# A minibinder against a Fructilactobacillus phage tail protein

## The starting design

The starting design is a 75-residue minibinder directed at a phage tail protein from Fructilactobacillus, or possibly one domain of it.

Target sequence: MPVVEAKQLIQSAKFDWIDNIYQTSNELSLKDKTGQTSAVLTEVESQPARIANNTFKGWTSTIEVQLFYKIFNPNQSFNLLQAEIQLAKLFIQNGWNVQRSEGHVNDPFTNQITKTFYFRKTIGGI

Starting binder sequence: GPLSPREIARRAEAVRVRREGDHYVVYLVARHRGRDRSVPFRQIPAAEARRDPAALRRARDAAKRRLDIQRLRLQ

Structure prediction before any mutation:
């Protein structure tokens, strides 16, 4: 499943700034600690692609990756942009496109800074 | 006194979308003392929703998922 592939990709990169990785399609849920940075993955698109001759030869999947950054101490600094560039490059280098990169917003529940990417992959030869 | 945005979010059980001028706003909605209270979750420019009709659906679905995650965190 593409969402599992995306989770495994992030896990394999071993980013030191991501503490937890969750899939919203599993029973496992965010167990909230605003002192930890979590990535939450959701499949938001799964559909036929490359349609021709009354059939299709590809499949398109889009995974939403939402980062909930830990609440930093006043004397900590963390380069969000550099971290987000690392994550986007990881996906591009492994056959995904960045469909959308949203600006930073605060989560109204926890006041954590959040960042959302939509990564899209089309597989062919099916 | 009135609920803070965080208190509204923590009590929210519903999502509503409203057009407000040249934006759509996705709200988290809680019922408090027999009245609905809301906090904005996301805004999508109407022009963006025209160019990409799925943008608003994604924002609404993201709000619903955020409520589901919050409920599980409290178990």
């Amino acid at each position: 499943m593409p969402v599992v592939e995306a989770k495994q990709l992030i896990q394999s990169a071993k980013f030191d700034w991501i503490d937890n990785i969750y899939q919203t399609s599993n029973e496992l849920s965010l167990k909230d600690k605003t002192g930890q940075t979590s990535a939450v993955l959701t499949e938001v698109e799964s559909q036929p692609a490359r349609i021709a001759n009354n059939t299709f030869k590809g499949w398109t999947s889009t995974i939403e990756v939402q980062l909930f950054y830990k609440i930093f101490n006043p004397n900590q600094s963390f380069n969000l942009l550099q971290a987000e560039i690392q994550l986007a490059k990881l996906f591009i280098q492994n056959g995904w496109n960045v469909q959308r990169s949203e600006g930073h917003v605060n989560d109204p529940f926890t006041n954590q800074i959040t960042k959302t990417f939509y990564f899209r992959k089309t597989i062919g030869g099916i | 006194g009135p609920l803070s945005p965080r208190e509204i979010a923590r009590r929210a059980e519903a999502v509503r979308v409203r057009r407000e001028g040249d934006h759509y706003v996705v709200y988290l909605v809680a019922r408090h003392r027999g009245r609905d209270r809301s906090v904005p979750f996301r805004q999508i420019p109407a022009a963006e929703a025209r160019r990409d009709p799925a943008a608003l659906r994604r924002a609404r679905d993201a709000a619903k998922r955020r409520l589901d995650i919050q409920r599980l965190r409290l178990q």

Nothing here is measured in a lab: every structure and every effect on binding is a computed prediction.

The binder gathers Arg6, Ala9, Leu28, Phe41 and part of helix 3 around a target loop carrying Pro108 and Phe109. Helix 3 also crosses the target's sheet and reaches the helical region around target Lys31. Binder Arg42, Glu48, Arg65, Arg66 and Arg73 form salt bridges.

Each candidate is made from, and compared with, the parent, meaning the best design so far.

## The Pro108–Phe109 loop

The first candidate changes Ala9 to Ile in helix 1, where the alanine rests against target Pro108 and Phe109. Incorporating this mutation is predicted to reduce affinity. No reliable binding arrangement emerges, perhaps because a branched side chain cannot fit where a methyl group sits. Ala9 stays.

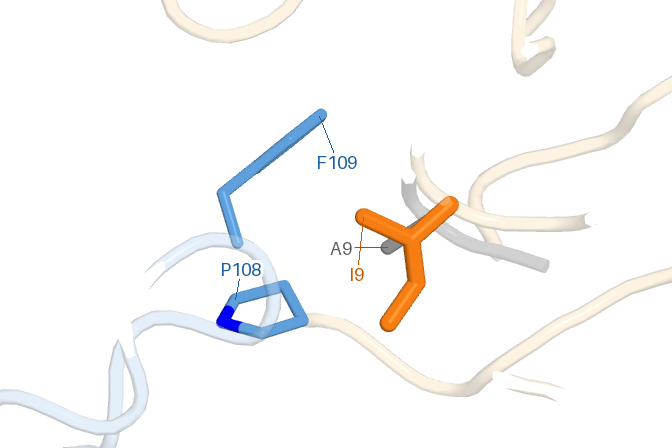
Ala9 to Ile beside target Pro108 and Phe109, with the old side chain gray, the new one orange and target residues blue, as in all close-ups. Dashes in these pictures mark polar contacts in a single prediction; some don't hold up in repeat predictions, and the text doesn't count them.

Phe41 to Val alters a strand 3 residue that leans on target Pro108. Assuming the binder acquires it, the complex is expected to be more stable. Valine keeps the proline contact, while binder Asp52 gains a hydrogen bond to target Gln99 and binder Arg58 pairs with target Glu45, though it also nears the positive target Arg120. The smaller side chain may let the binder settle differently on the sheet. This candidate becomes the parent.

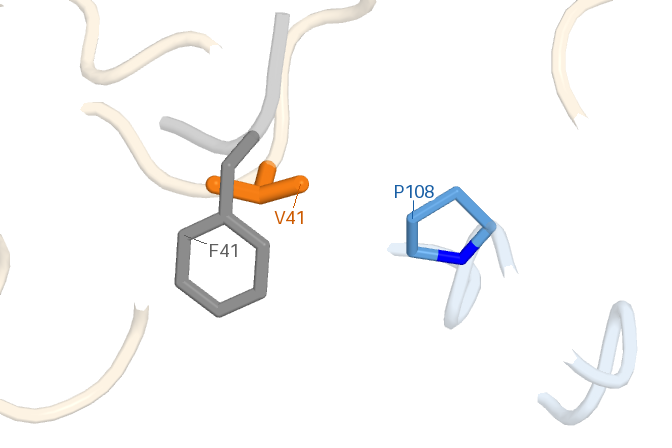
Phe41 to Val next to target Pro108.

## Helix 3 and strand 3

Ile69 to Thr and Leu72 to Asp come together in helix 3, where neither residue touches the target consistently in this parent. Predicted binding with the pair worsens sharply, and the binder cannot be placed with confidence. Both substitutes suit a helix less well and remove nonpolar surface, which may matter, but their effects cannot be separated. Neither is kept.

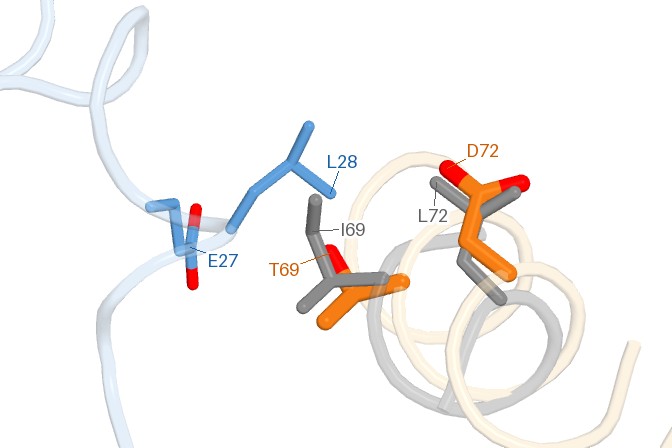
Ile69 to Thr and Leu72 to Asp near target Glu27 and Leu28, with the variant laid onto the parent's pose.

Binder Arg65 lies against target Thr42 and forms a salt bridge with target Glu64. Changing Arg65 to Ile is likely to be strongly detrimental to binding, relative to the parent. The modelled complex becomes uncertain. Isoleucine has neither the reach nor the charge to meet the glutamate, a plausible cause, and the arginine remains.

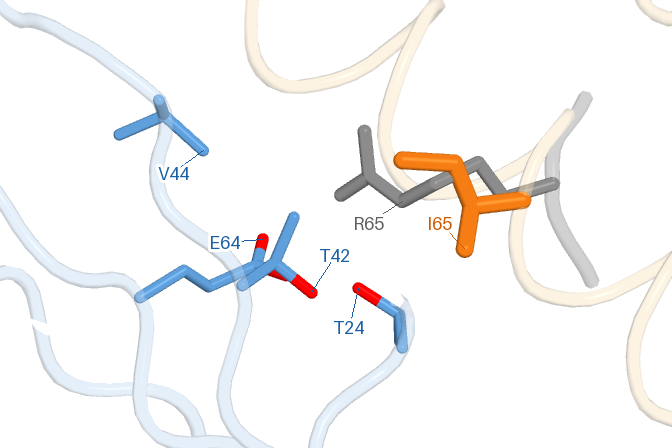
Arg65 to Ile among target Thr24, Thr42, Val44 and Glu64.

Val39 to Met changes another strand 3 residue that sits against target Pro108 in the parent. Introduced into the binder, it gives a predicted affinity that is severely compromised, with no dependable docking geometry. The site probably favors a compact side chain, and valine's branching near the backbone also suits a strand. Val39 is retained.

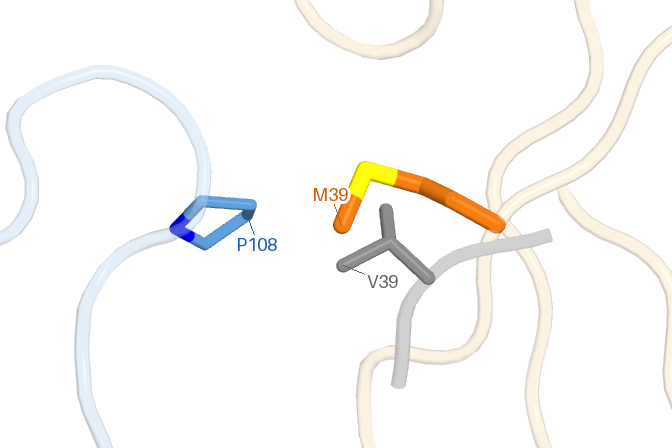
Val39 to Met beside target Pro108.

Arg57 to Ile replaces a helix 3 residue with no lasting hold on the target. Modelled engagement of the target by this variant wanes. Isoleucine makes no regular contact either, so the interface does not explain the loss, and the parent is unchanged.

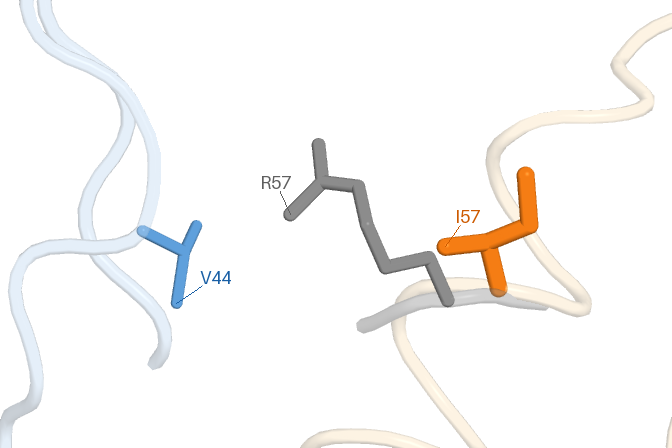
Arg57 to Ile with target Val44.

## Around Pro108, Phe109 and Tyr118

Ala9 to Val returns to the alanine that meets target Pro108 and Phe109. Incorporating it is predicted to reduce affinity greatly, and again no convincing complex forms. Both branched replacements point to a site with little spare room, although that does not explain why the smaller valine fares worse than isoleucine. Alanine stays.

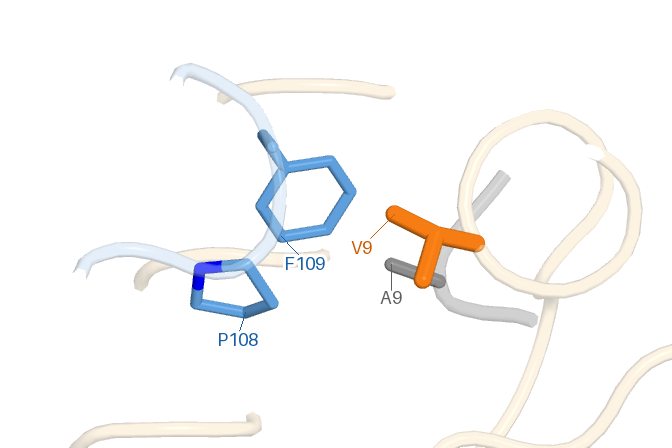
Ala9 to Val beside target Pro108 and Phe109.

In helix 3, Ala59 only grazes target Tyr118. Assuming the binder acquires Ala59 to Leu, the complex is expected to be about as stable as before. Leucine does settle against the tyrosine, but binder Glu48 stops packing against target Arg100. The gain and loss may cancel, and the mutation is not carried forward.

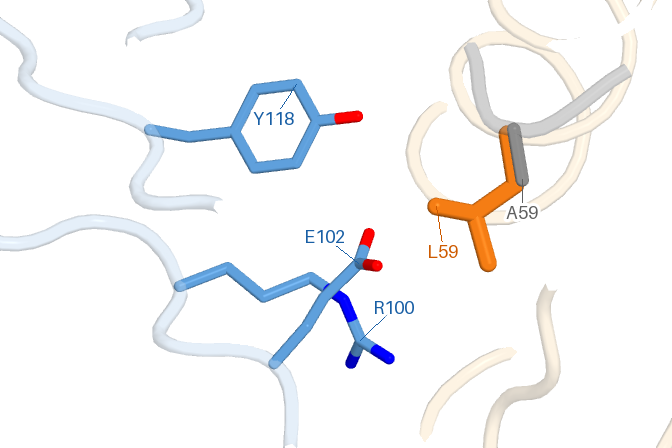
Ala59 to Leu near target Arg100, Glu102 and Tyr118.

Arg6 to Asp changes the helix 1 residue that hydrogen-bonds to the backbone of target Phe109. Predicted binding with this mutation worsens markedly, leaving the binder's position unresolved. Aspartate is short and negative and cannot donate a hydrogen bond as arginine does, so the loop probably loses an anchor. Arg6 is kept.

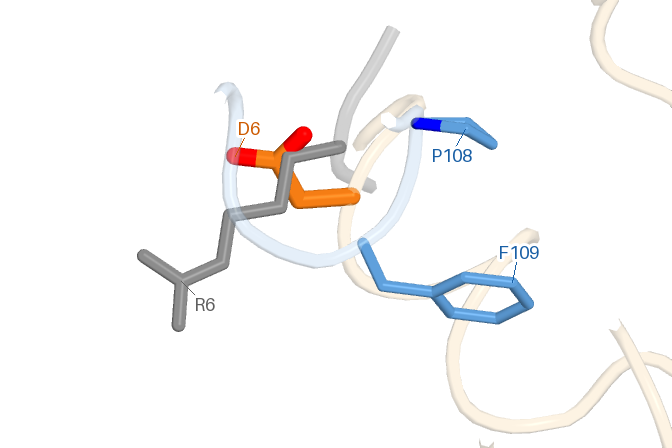
Arg6 to Asp beside target Pro108 and Phe109.

Val39 to Leu revisits the valine on target Pro108. Relative to the parent, it is likely to be highly detrimental to binding. Leucine hardly reaches the proline, and the interface rearranges. Binder Leu28 and Leu67 gain contacts with target Pro108 and Phe109 respectively, but the hydrogen bonds from binder Arg6 and Asp52 disappear. Binder Arg58 loses target Glu45 and approaches the positive target Arg100. As with methionine, a longer side chain seems to disturb a fit that suits valine, which stays.

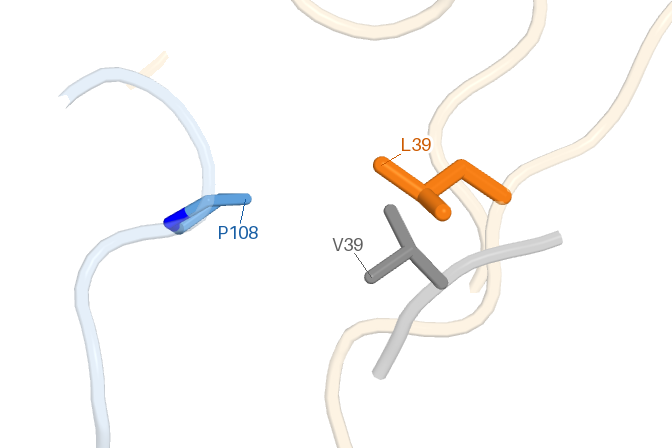
Val39 to Leu beside target Pro108.

## Helix 3 along the target's sheet and helix

One candidate combines Arg57 to Met with Arg65 to Lys. Arg57 has no regular target partner, while Arg65 contacts target Thr42 and Glu64. Introduced together, the mutations give a computed affinity that is badly compromised, and no trustworthy pose. Lysine keeps the charge but lacks arginine's broad, flat hydrogen-bonding tip. That may matter, yet the change at position 57 could also be responsible. Both arginines stay.

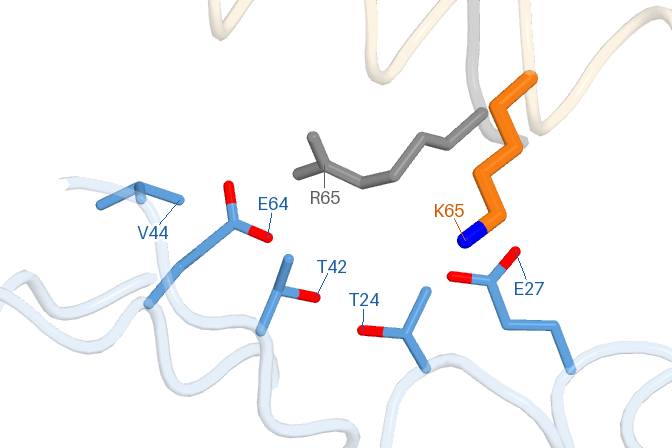
Arg65 to Lys among target Thr24, Glu27, Thr42, Val44 and Glu64.

Arg58 to Tyr changes a residue with mixed surroundings: it lies on target Val44 and Tyr118 and pairs with Glu45, but is also close to the like charge of Arg120. Predicted engagement of the target by this variant intensifies greatly. Tyrosine keeps the packing on Val44 and Tyr118 and gives up the salt bridge, while binder Glu48 loses its packing against target Arg100. A neutral ring probably covers this patch well without repelling Arg120. This candidate is the new parent.

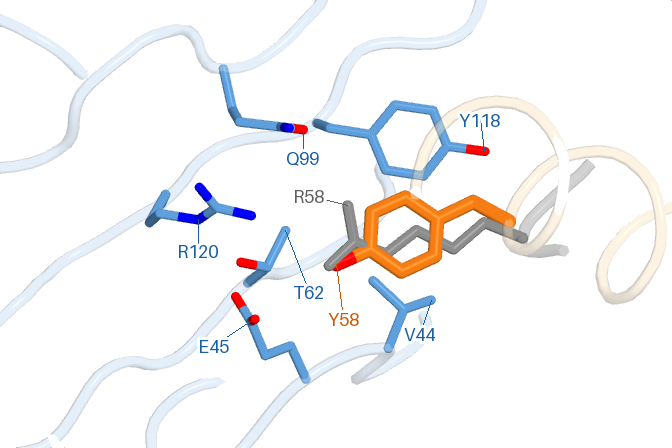
Arg58 to Tyr among target Val44, Glu45, Tyr118 and Arg120.

Ala55 to Lys is paired with Arg73 to Phe. Ala55 rests on target Arg100, while Arg73 lies along target Leu30 and Lys31, hydrogen-bonding to the Leu30 backbone and forming a salt bridge with Asp32. Incorporating both is predicted to reduce affinity substantially. The binder shifts, with Lys55 pairing with target Glu102 but crowding the positive Arg100, and Phe73 lying on target Glu27 and Leu28. New contacts form elsewhere, but binder Val39 leaves target Pro108 and binder Arg42 loses target Glu64 and Thr116. Either mutation could drive this displacement, and neither is kept.

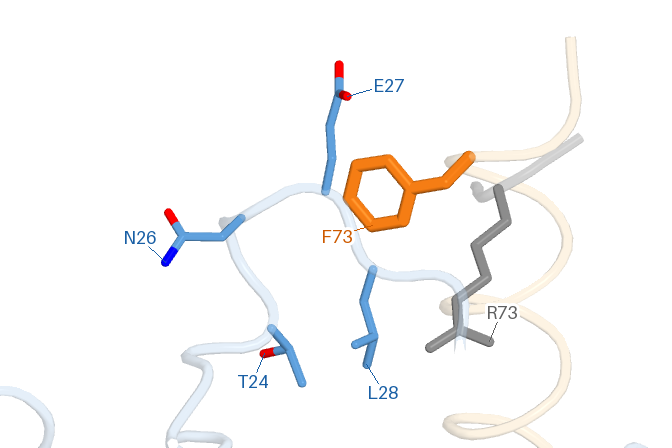
Arg73 to Phe near target Thr24, Asn26, Glu27 and Leu28, with the old binder laid onto the new pose.

Ala54 to Ser comes with Gln70 to Glu. Ala54 has no persistent target contact, and Gln70 lies against target Phe109. Assuming the binder acquires both, the complex is expected to be more stable. Ser54 just brushes target Gln99 and Arg120, while Glu70 keeps the Phe109 contact and adds a salt bridge to target Lys31. Binder Ile44 also meets target Arg100, and binder Arg42 loses its hydrogen bond to target Thr116. The new charge pair is a plausible contributor, but neither mutation is tested alone. Both enter the parent.

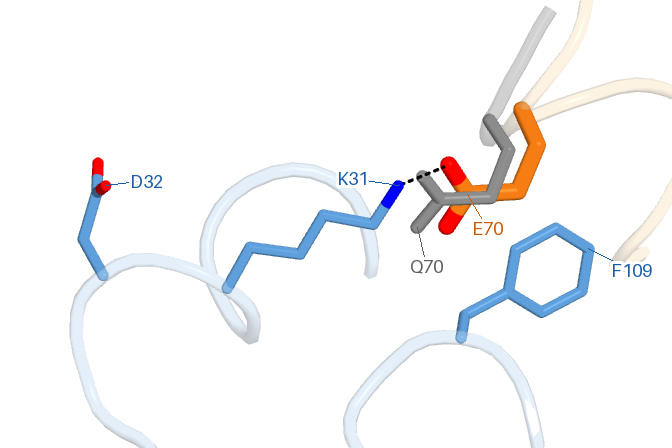
Gln70 to Glu near target Lys31, Asp32 and Phe109.

## The charged contacts

Arg42 to Met and Asp52 to Ser are made together. In strand 3, Arg42 pairs with target Glu64 and Glu102, lies on Thr116 and hydrogen-bonds to Tyr118. Asp52, in a binder loop, hydrogen-bonds to target Gln99. Predicted binding with these mutations worsens steeply, and no clear binding mode remains. Methionine cannot reproduce the arginine's polar network and serine may fall short of Gln99, so either could account for the loss. The parent stands.

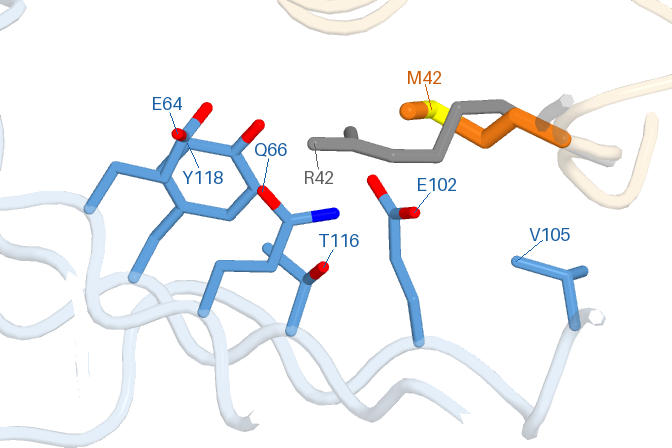
Arg42 to Met among target Glu64, Glu102, Thr116 and Tyr118, with the variant laid onto the parent's pose.

Arg65 to Val again replaces the arginine that meets target Thr42 and Glu64. Relative to the parent, it is likely to be detrimental to binding. Valine makes only a glancing contact with target Thr24. Together with the isoleucine result, this suggests that a short nonpolar group cannot stand in for the reach to Glu64. Arg65 remains.

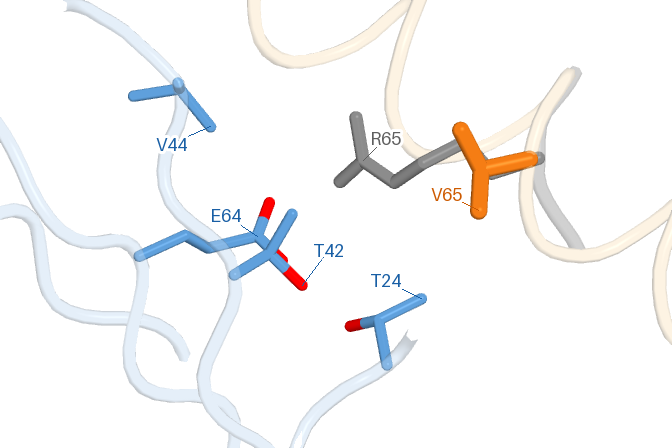
Arg65 to Val among target Thr24, Thr42, Val44 and Glu64.

Arg66 to Tyr changes a helix 3 residue that pairs with target Asp107 and lies against Phe109. Introduced into the binder, it gives a predicted affinity that is heavily compromised. Tyrosine contacts target Phe68, Asp107 and Pro108 and hydrogen-bonds to Thr114. Binder Arg6 and Leu72 also gain packing, while binder Leu28 leaves target Phe109. The added contacts apparently cannot make up for the lost salt bridge and the altered grip on Phe109, and Arg66 is kept.

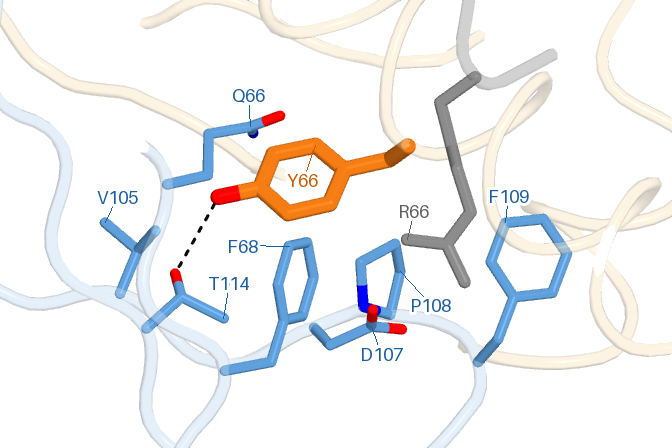
Arg66 to Tyr among target Phe68, Asp107, Pro108, Phe109 and Thr114.

Glu70 to Asp shortens the side chain that spans target Phe109 and Lys31. Modelled engagement of the target by this variant wanes. Aspartate still touches Phe109 but forms no salt bridge with Lys31, suggesting that the charge needs glutamate's extra methylene to reach its partner. Glu70 stays.

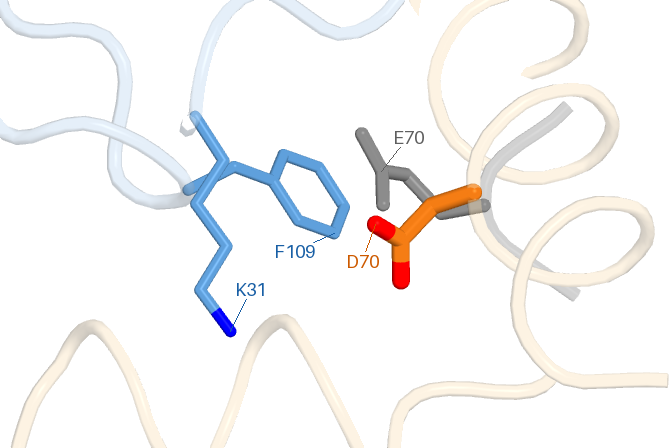
Glu70 to Asp near target Lys31 and Phe109.

## The whole complex

The best design carries Phe41 to Val, Ala54 to Ser, Arg58 to Tyr and Gln70 to Glu. Its predicted binding is far better than the starting design's, and its interface is modelled with confidence. In this complex, binder Tyr58 also hydrogen-bonds to target Arg120.

Final binder sequence: GPLSPREIARRAEAVRVRREGDHYVVYLVARHRGRDRSVPVRQIPAAEARRDPSALRYARDAAKRRLDIERLRLQ

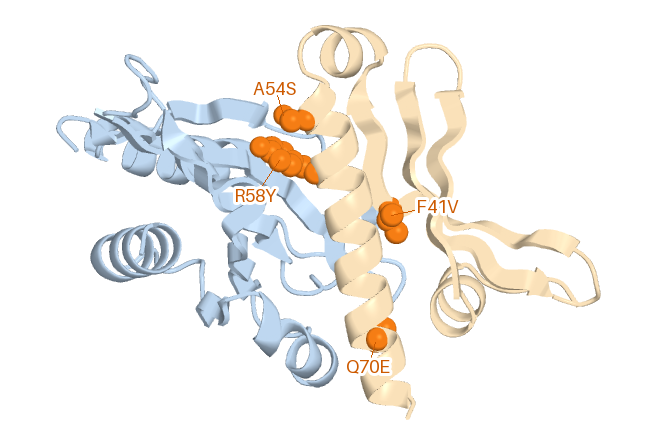
The final complex, with the target pale blue, the binder pale orange and the side chains that differ from the start as orange spheres.

## What this target wants

Around target Pro108 and Phe109, the predictions favor compact side chains: alanine at binder position 9 and valine at 39 and 41. They also favor arginine at 6 to hold the loop's backbone and at 66 to pair with target Asp107.

On the sheet, they favor a neutral aromatic, tyrosine, at position 58 over target Val44 and Tyr118, and arginine at 65 facing target Glu64. Arg42 and Asp52 look worth keeping, though they are only changed together. At position 70, glutamate is preferred to aspartate and reaches target Lys31.

The predictions disfavor larger side chains at positions 9 and 39, and the replacement of interface arginines that have well-matched partners. Positive charge near target Arg100 or Arg120 is also suspect. Extra packing alone does not ensure better predicted binding, and a residue with no regular target contact, such as binder Arg57, is not necessarily free to change.